The target is a DUF1439 domain-containing protein from Aliidiomarina.

Target sequence: MIKLITVVVAGCLMTACAQMGQLINYTISEDELEQLALNELQSTRYQVDFAGLSAALNVDALELDIGQDGDGKVRVRTQSTLNATVFGQQYPVAVDLSMAGAPSYSAEHHAIFIRDLVLEDSSVETGLGSLRLNGLHTEIYRLLHDYLDEHPVYRFDQDDSRYQLLQRLGMDLVVEPGQLRIKSAGREQAQSD

Starting binder sequence: SAAEILRRMGEAPEELEYLLRELRRRFPGEEGREEYENAKRWLEELYRKAREEYERELRRELQ

This is the structural model for those sequences.
């Protein structure tokens, strides 16, 4: 009886530590963040000024790649359409960007940002053969970089008990293949022998 | 109407000249030459396409 109670109590303590880890185990999948980031970029109207021409930009699609290169980065690929109105007619220009950024938690905003975007690759299709408008993709990249630097892609529910607990324990944001993981900053103490 | 189409056709050359001036100002000097020439070719092709569209609209209006 006493040995069984001791084993059950010890087992409950070990299970409680594992359940504590499970209770503070908070992940955001690549697919979820991808949809939220697309919704954020589509929530506003962009104006691009290019040499006196003013045109509206729409972000049509977004793909995320989280942590696949082992460099702690989130890679963002956007497909956008710039609708130029000129000579009384409308002309679409397709702009594809591939960028890499760093996810960043803000305790003040209760949110995750994608910051420090760096342009890795780009293409511009005008519908006029191989004409290249090198300044245009740079302008659009800068616009998206500045927008994402000021607007989070993930907002925590402040009434979520998991978030509230992680916030009190201190939060570490970890980039893993295919997801962001939020861990407690107390990992060192929990792992000590 | 045909008159409205002709008015728009008449406005397009002035717009092209304005945009080419702004483009030159945006990409000055030898360092900007390639970007200026590429964007100029783009604008001139868009102008040609717009004139073709207005000519088609005019023909439909006169039927």
């Amino acid at each position: 009886m006493i040995k069984l109670i001791t084993v059950v109590v010890a087992g409950c303590l070990m299970t409680a530590c594992a359940q504590m880890g499970q209770l503070i185990n908070y992940t955001i999948s690549e697919d979820e963040l991808e949809q939220l980031a697309l919704n954020e970029l589509q929530s506003t109207r962009y104006q691009v000024d290019f040499a006196g021409l003013s045109a509206a930009l729409n972000v049509d699609a977004l793909e995320l790649d989280i942590g696949q290169d082992g460099d702690g980065k989130v890679r963002v690929r956007t497909q956008s359409t710039l609708n130029a109105t000129v000579f009384g007619q409308q002309y679409p220009v397709a702009v594809d960007l591939s960028m890499a950024g760093a996810p960043s938690y803000s305790a003040e905003h209760h949110a995750i940002f994608i910051r420090d975007l760096v342009l890795e690759d780009s293409s511009v299709e005008t519908g006029l053969g191989s004409l290249r408008l090198n300044g245009l993709h740079t302008e659009i990249y800068r616009l998206l970089h500045d927008y994402l630097d000021e607007h989070p892609v993930y907002r925590f529910d402040q009434d979520d008990s998991r978030y509230q607990l992680l916030q009190r324990l201190g939060m570490d944001l970890v980039v893993e293949p295919g997801q962001l993981r939020i861990k407690s900053a107390g990992r060192e103490q929990a792992q000590s022998d | 109407s045909a008159a409205e189409i002709l008015r728009r056709m008449g406005e397009a050359p002035e717009e092209l000249e304005y945009l080419l001036r702004e483009l030159r100002r945006r990409f000055p000097g030898e360092e900007g030459r390639e970007e200026y020439e590429n964007a100029k070719r783009w604008l001139e092709e868009l102008y040609r396409k717009a004139r073709e569209e207005y000519e088609r609209e005019l023909r439909r209006e006169l039927q």

All structures and binding effects described here come from computation, not from measurement.

Q: Is the A39V variant predicted to be a stronger binder than the starting design?

A: Yes, stronger. Ala39, in the binder's second helix, only grazes the target's Leu133. Valine rests against both Leu133 and Phe50, so its extra methyl groups probably fill space beside these greasy side chains. This variant becomes the template, the best design so far, on which the next step builds.

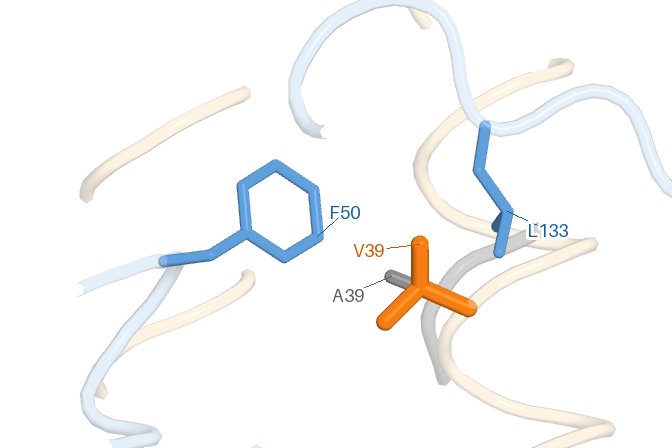
A39V beside the target's Phe50 and Leu133, with the old side chain in gray, the new one in orange and target residues in blue. Throughout, dashed lines are the polar contacts of just the one model drawn; the discussion ignores those that don't recur across predictions.

Q: Tell me whether the L19N variant is expected to gain or lose affinity for the target.

A: It loses a great deal of predicted affinity. Leu19, in the binder's first helix, lies against the target's Gly52, Leu53 and Phe87. Asparagine only brushes this patch, where a polar amide is probably a poor substitute for hydrocarbon. The binder's Glu35 and Asn38 also lose contacts with the target's Leu133 and Arg132, respectively. Leu19 stays.

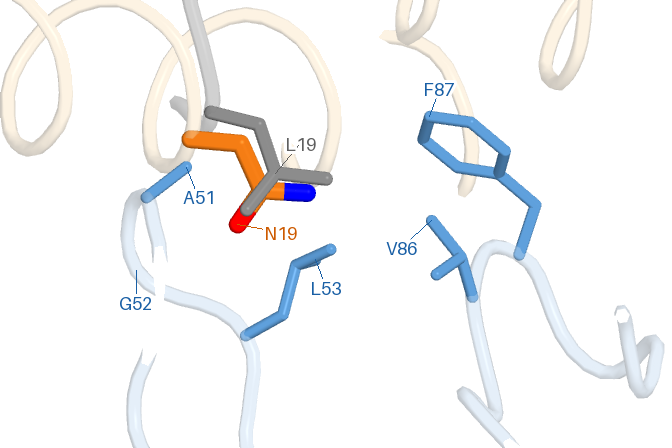
L19N with the target's Ala51, Gly52, Leu53, Val86 and Phe87.

Q: Give a verdict on L43I with A50S: is modelled binding tighter, looser or the same?

A: Tighter. Both sit in the second helix, and their own contacts hardly change. Ile43, like leucine, just reaches the target's Leu53 and Phe87. Ser50, like alanine, touches Phe87 and hydrogen-bonds through its backbone to Tyr91. Nearby, the binder's Leu46 gains contact with the target's Val86, and Lys49 with Tyr91. The helix may settle more closely, though neither mutation can be credited alone. Both enter the template.

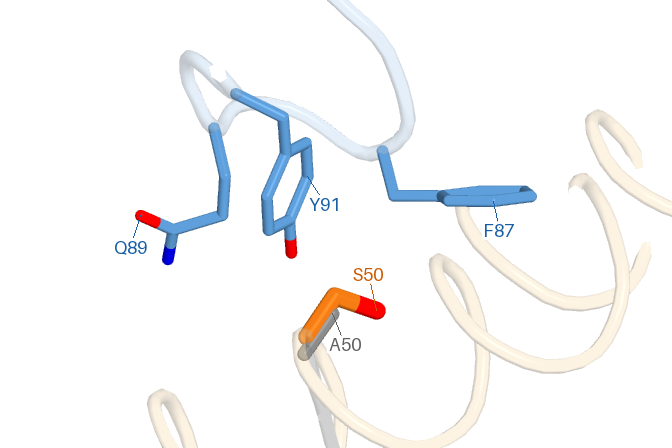
A50S with the target's Phe87, Gln89 and Tyr91.

Q: Could you help me understand the predicted effect of E34Q with K49Q on how well the binder recognises the target?

A: Recognition looks essentially the same. Binder position 34 makes no lasting contact as either residue. Gln49 largely gives up the contact Lys49 has with the target's Tyr91, while the binder's loop residue Phe27 picks up the target's Phe50. These changes may offset each other, or may simply matter little. The template is unchanged.

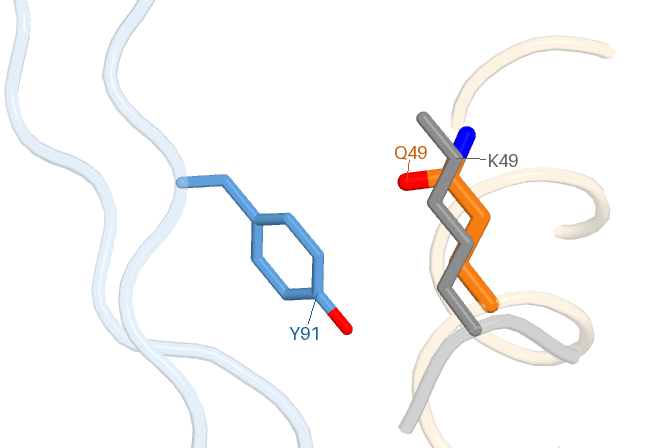
K49Q beside the target's Tyr91.

Q: Does E15T make a stronger predicted binder than the template?

A: No, weaker. Glu15, in the first helix, lies along the target's Val86 and Phe87 and hydrogen-bonds to the backbone of Phe87. Threonine keeps only the contact with Phe87, probably being too short to make the bond. The binder's Ala12 and Leu19 also let go of Phe87, and its Leu46 of Val86. Glu15 stays.

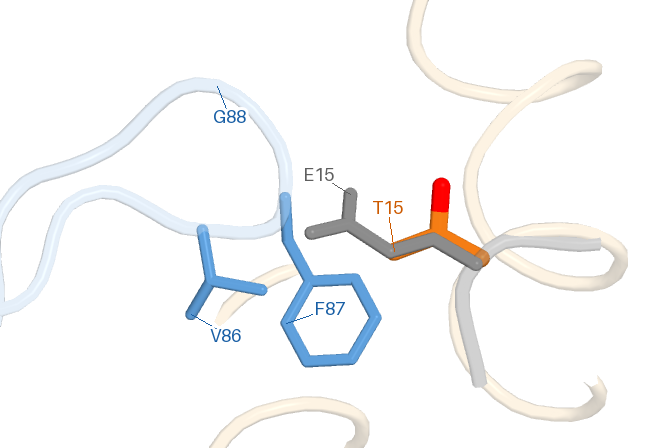
E15T with the target's Val86, Phe87 and Gly88.

Q: Does the variant with S50D and E53P gain or lose predicted affinity?

A: It loses heavily. Asp50 still touches the target's Phe87, but the backbone hydrogen bonds from binder positions 46 and 50 to the target's Tyr91 disappear. Pro53 drops the contact Glu53 makes with the target's Gln89. A charge beside aromatic rings and a proline within a helix are both plausible causes, and this step cannot separate them. Neither is kept.

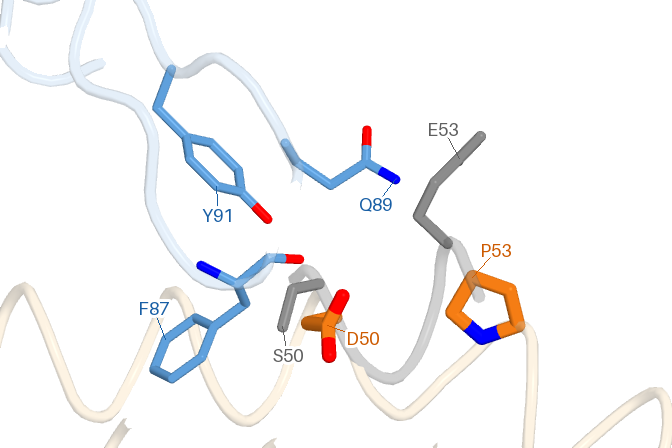
S50D and E53P with the target's Phe87, Gln89 and Tyr91.

Q: What is the computed verdict on E35D: tighter, looser or the same binding?

A: About the same. The binder's Glu35, in the second helix, touches the target's Leu133 and Asn134 and hydrogen-bonds to the backbone of Asn134 and Gly135. The shorter aspartate retains only contact with Asn134. Either those bonds are dispensable, or new contacts compensate, such as binder Phe27 with target Phe50 and binder Trp42 with target Leu131. The template keeps Glu35.

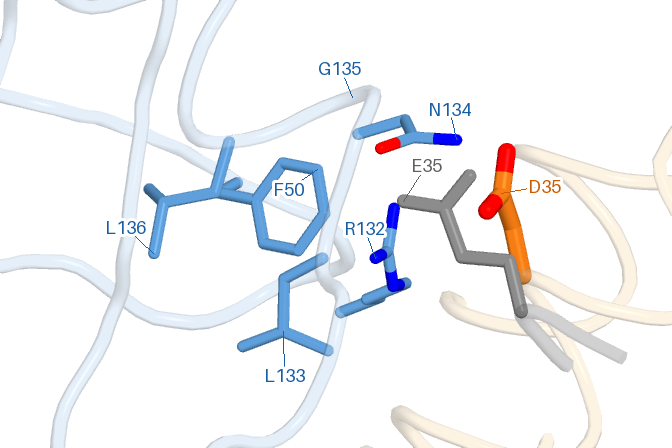
E35D with the target's Phe50 and the stretch from Arg132 to Leu136.

Q: I wonder how A12M affects recognition of the target in the model.

A: Recognition looks essentially unchanged. Alanine and methionine at this first-helix position both touch the target's Phe87, and the longer chain finds no new partner. Elsewhere there are gains, including a hydrogen bond from the binder's Ser50 to the target's Tyr91, but the binder's Tyr54 loses its bond to the backbone of the target's Gly88. Extra bulk here appears tolerated without helping, and Ala12 stays.

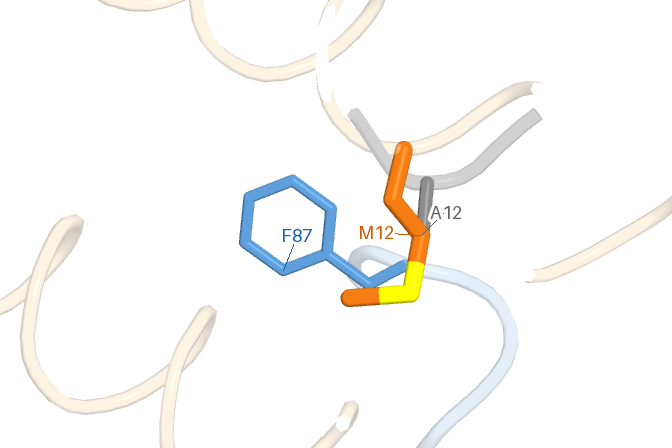
A12M beside the target's Phe87.

Q: Is the variant with E22M and E45R expected to bind more strongly than the template?

A: No, far more weakly. In the template, the binder's Glu22 rests on the target's Gly52 from the first helix, and Glu45 on Leu128 from the second. The variant cannot be placed reliably on the target, so there are no new contacts to explain the result. Removing two acids and adding a base shifts the binder's charge considerably, but that is only a possible cause. Both mutations are dropped.

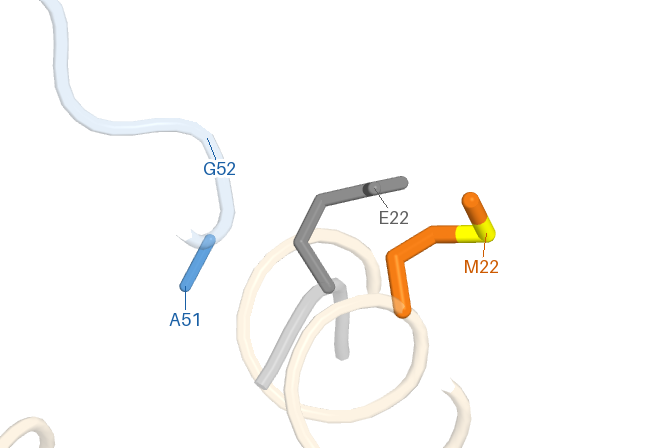
E22M laid onto the earlier design's pose, with the target's Ala51 and Gly52.

Q: Tell me whether L19N gains or loses predicted affinity on the present template, which carries Ile43 and Ser50.

A: It loses a great deal. The binder's Leu19 still covers the target's Gly52, Leu53 and Phe87, and with asparagine there the model finds no dependable binding arrangement. A large loss in both backgrounds suggests that this patch needs a hydrophobic partner. Leu19 is retained.

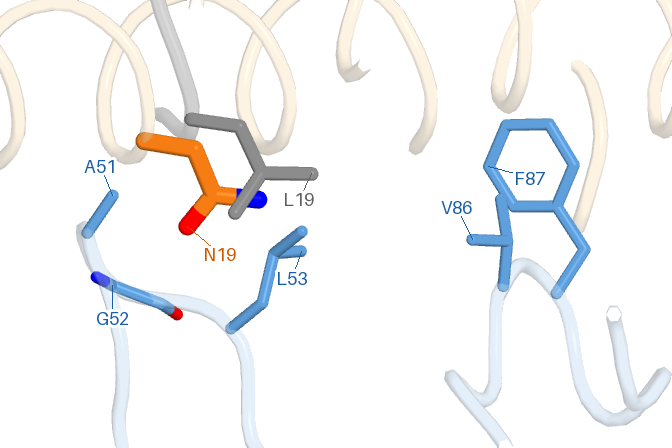
L19N with the target's Ala51, Gly52, Leu53, Val86 and Phe87.

Q: Give a verdict on I43F with E53K: tighter, looser or the same in the prediction?

A: Much looser. The binder's Ile43 lightly touches the target's Leu53 and Phe87, and its Glu53 meets the target's Gln89. The variant's position on the target is too uncertain to read contacts from. A phenyl ring might crowd the space at 43, or the charge reversal at 53 might be unfavorable. The template stands.

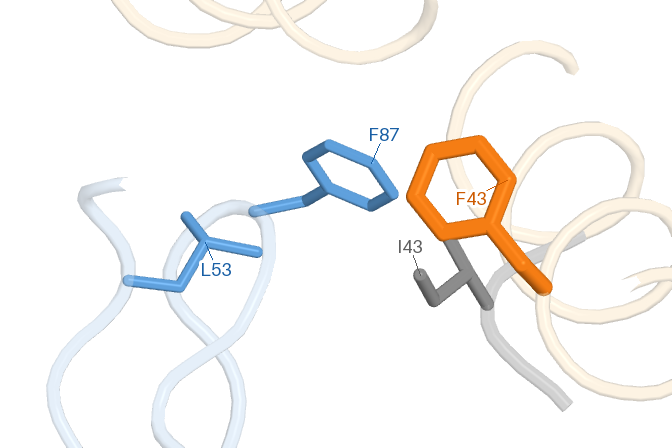
I43F with the target's Leu53 and Phe87.

Q: Can you help me see what L23Y with E34K does to predicted recognition?

A: Recognition suffers badly, and no trustworthy complex emerges. In the template, Leu23 of the first helix only skims the target's Ala51, and the binder's Glu34 has no persistent partner. Tyrosine may be too large for the spot. Position 34 accepted glutamine in an earlier pair, but lysine reverses the charge, so it cannot be cleared either. Neither mutation is adopted.

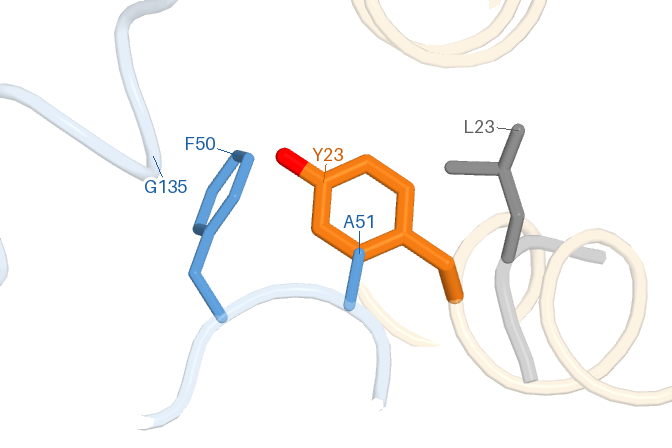
L23Y with the target's Phe50, Ala51 and Gly135.

Q: Is the variant with L46A and S50Q a stronger binder in the model?

A: No, far weaker. The binder's Leu46 nestles among the target's Val86, Phe87 and Tyr91, and alanine no longer reaches Val86. Gln50 keeps Phe87 and adds the target's Gln89, but loses the backbone hydrogen bond to Tyr91, as Asp50 did. The binder's Ala12, Leu19 and Lys49 shed contacts too. Lost hydrophobic bulk at 46, crowding at 50, or both could be responsible. Leu46 and Ser50 stay.

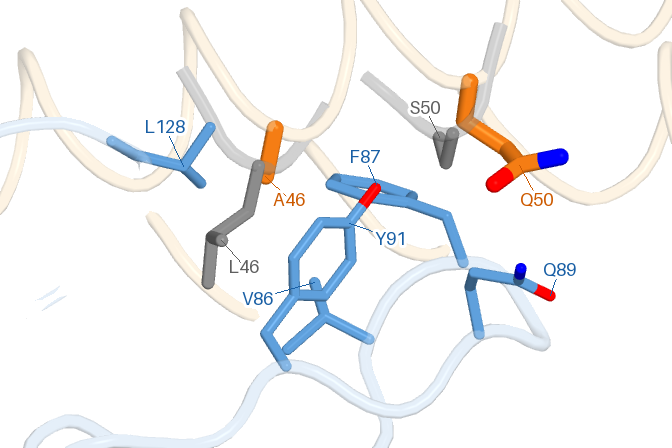
L46A and S50Q with the target's Val86, Phe87, Gln89, Tyr91 and Leu128.

Q: Should the variant with E35I and E45Y be expected to gain or lose affinity?

A: It is predicted to lose a lot. The binder's Glu35 hydrogen-bonds to the target's backbone at Asn134 and Gly135, and its Glu45 touches the target's Leu128. The variant has no reliable placement, so contacts cannot show which mutation matters. Aspartate was tolerated at 35 without those bonds, so any harm from isoleucine may have more to do with its branched, nonpolar character. The pair is dropped.

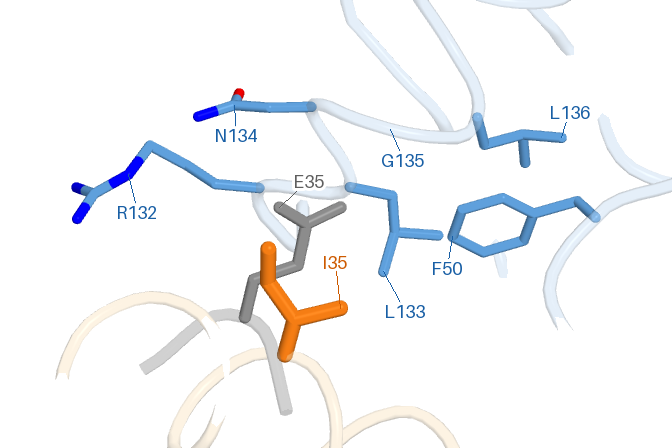
E35I laid onto the earlier design's pose, with the target's Phe50 and Arg132 through Leu136.

Q: And L23A with E45Y: is computed binding tighter, looser or the same?

A: Tighter. The binder's Ala23 skims the target's Ala51 just as leucine does. Tyr45 keeps contact with the target's Leu128 and extends it to Gly127, plausibly because a flat ring lies well along this loop. The binder's Glu22, Phe27 and Arg41 gain contacts with the target's Ala51, Phe50 and Leu131, respectively. The credit cannot be divided, but Tyr45 is evidently acceptable, which casts suspicion on E35I in the previous step. Both mutations join the template.

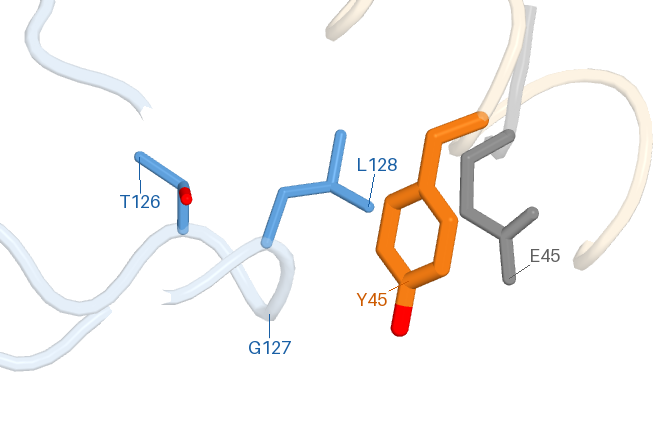
E45Y with the target's Thr126, Gly127 and Leu128.

Q: I wonder if you could explain how E22Y affects modelled recognition.

A: Recognition suffers. At binder position 22, tyrosine touches the target's Ala51 and Gly52, just as glutamate does, so local contacts do not explain the loss. Farther off, the binder's Trp42 gains the target's Phe50 but loses Leu136 and a hydrogen bond to the backbone of Thr126. That shift may contribute. Glu22 stays.

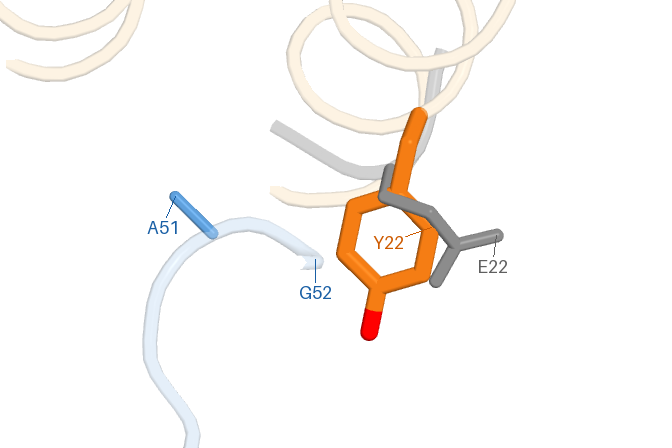
E22Y with the target's Ala51 and Gly52.

Q: Is the E15R variant predicted to bind more strongly than the template?

A: No, far more weakly. Arginine still touches the target's Phe87 but, like threonine, lacks the hydrogen bond that the binder's Glu15 makes to its backbone. The binder's Ala12 loses Phe87, and its Trp42 loses the target's Thr126 bond and Leu136 contact. Since both a short and a long replacement do worse, glutamate's ability to accept a hydrogen bond at that distance probably matters. Glu15 is kept.

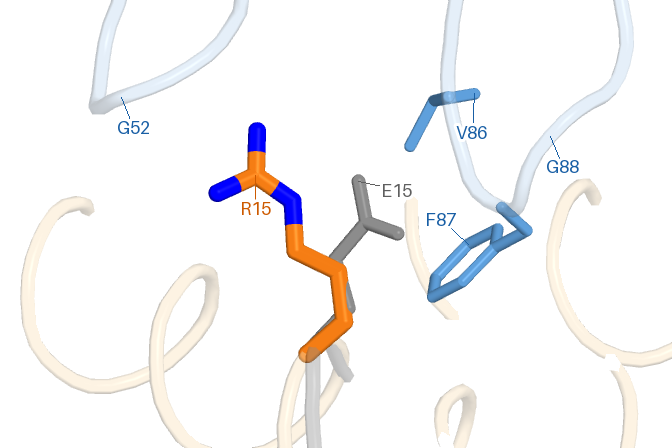
E15R with the target's Gly52, Val86, Phe87 and Gly88.

Q: Tell me whether Y45K gains or loses predicted affinity.

A: It loses affinity. The binder's Lys45 touches the target's Leu128 and adds a hydrogen bond to its backbone, but gives up Gly127. The binder's Asn38 and Arg41 also lose contact with the target's Leu131. The new bond apparently does not make up for the ring's broader coverage. Tyr45 stays.

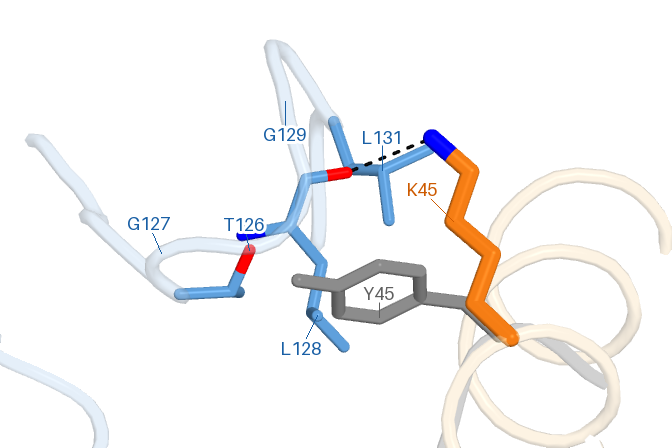
Y45K with the target's Thr126, Gly127, Leu128, Gly129 and Leu131.

The best design overall carries L23A, A39V, L43I, E45Y and A50S. It is predicted to bind far better than the starting design, with a confidently modelled interface.

Final binder sequence: SAAEILRRMGEAPEELEYLLREARRRFPGEEGREEYENVKRWIEYLYRKSREEYERELRRELQ

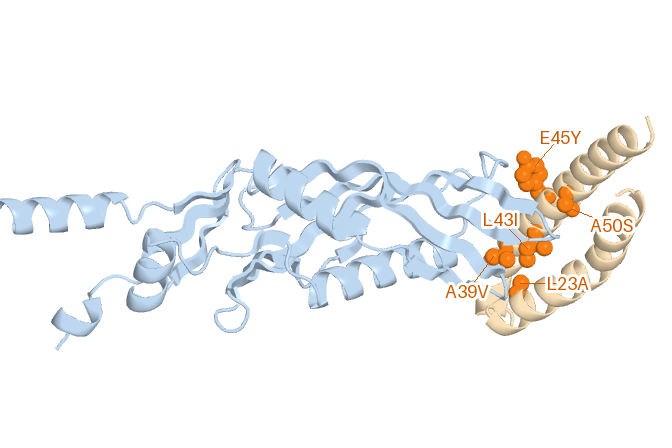
The whole final complex, with the target in pale blue, the binder in pale orange and side chains that differ from the start as orange spheres.

Q: What does this target want from a binder?

A: The predictions favor hydrophobic cover for its greasy patches, edged with backbone hydrogen bonds. The target's Phe87 is the hub, surrounded by binder positions 12, 15, 16, 19, 46, 47 and 50. Here the clearest preferences are leucine at 19 and glutamate at 15. Leucine at 46 and a small residue at 50 also look favorable, with their backbones bonded to the target's Tyr91, though they were only changed in pairs.

Across the interface, the binder's Trp42, never varied, spans the target's Leu53, Thr126, Leu131, Leu133 and Leu136. Beside it, the predictions favor valine over alanine at 39, facing the target's Phe50, and tyrosine over lysine at 45, along the target's Gly127 and Leu128. Either acid serves at binder position 35.

The predictions argue against asparagine at binder position 19, threonine or arginine at 15, and tyrosine at 22. More tentatively, because the evidence comes from paired mutations, they discourage bulky rings at 23 and 43, isoleucine at 35, aspartate or glutamine at 50, proline in the second helix, and swapping the binder's glutamates for basic residues.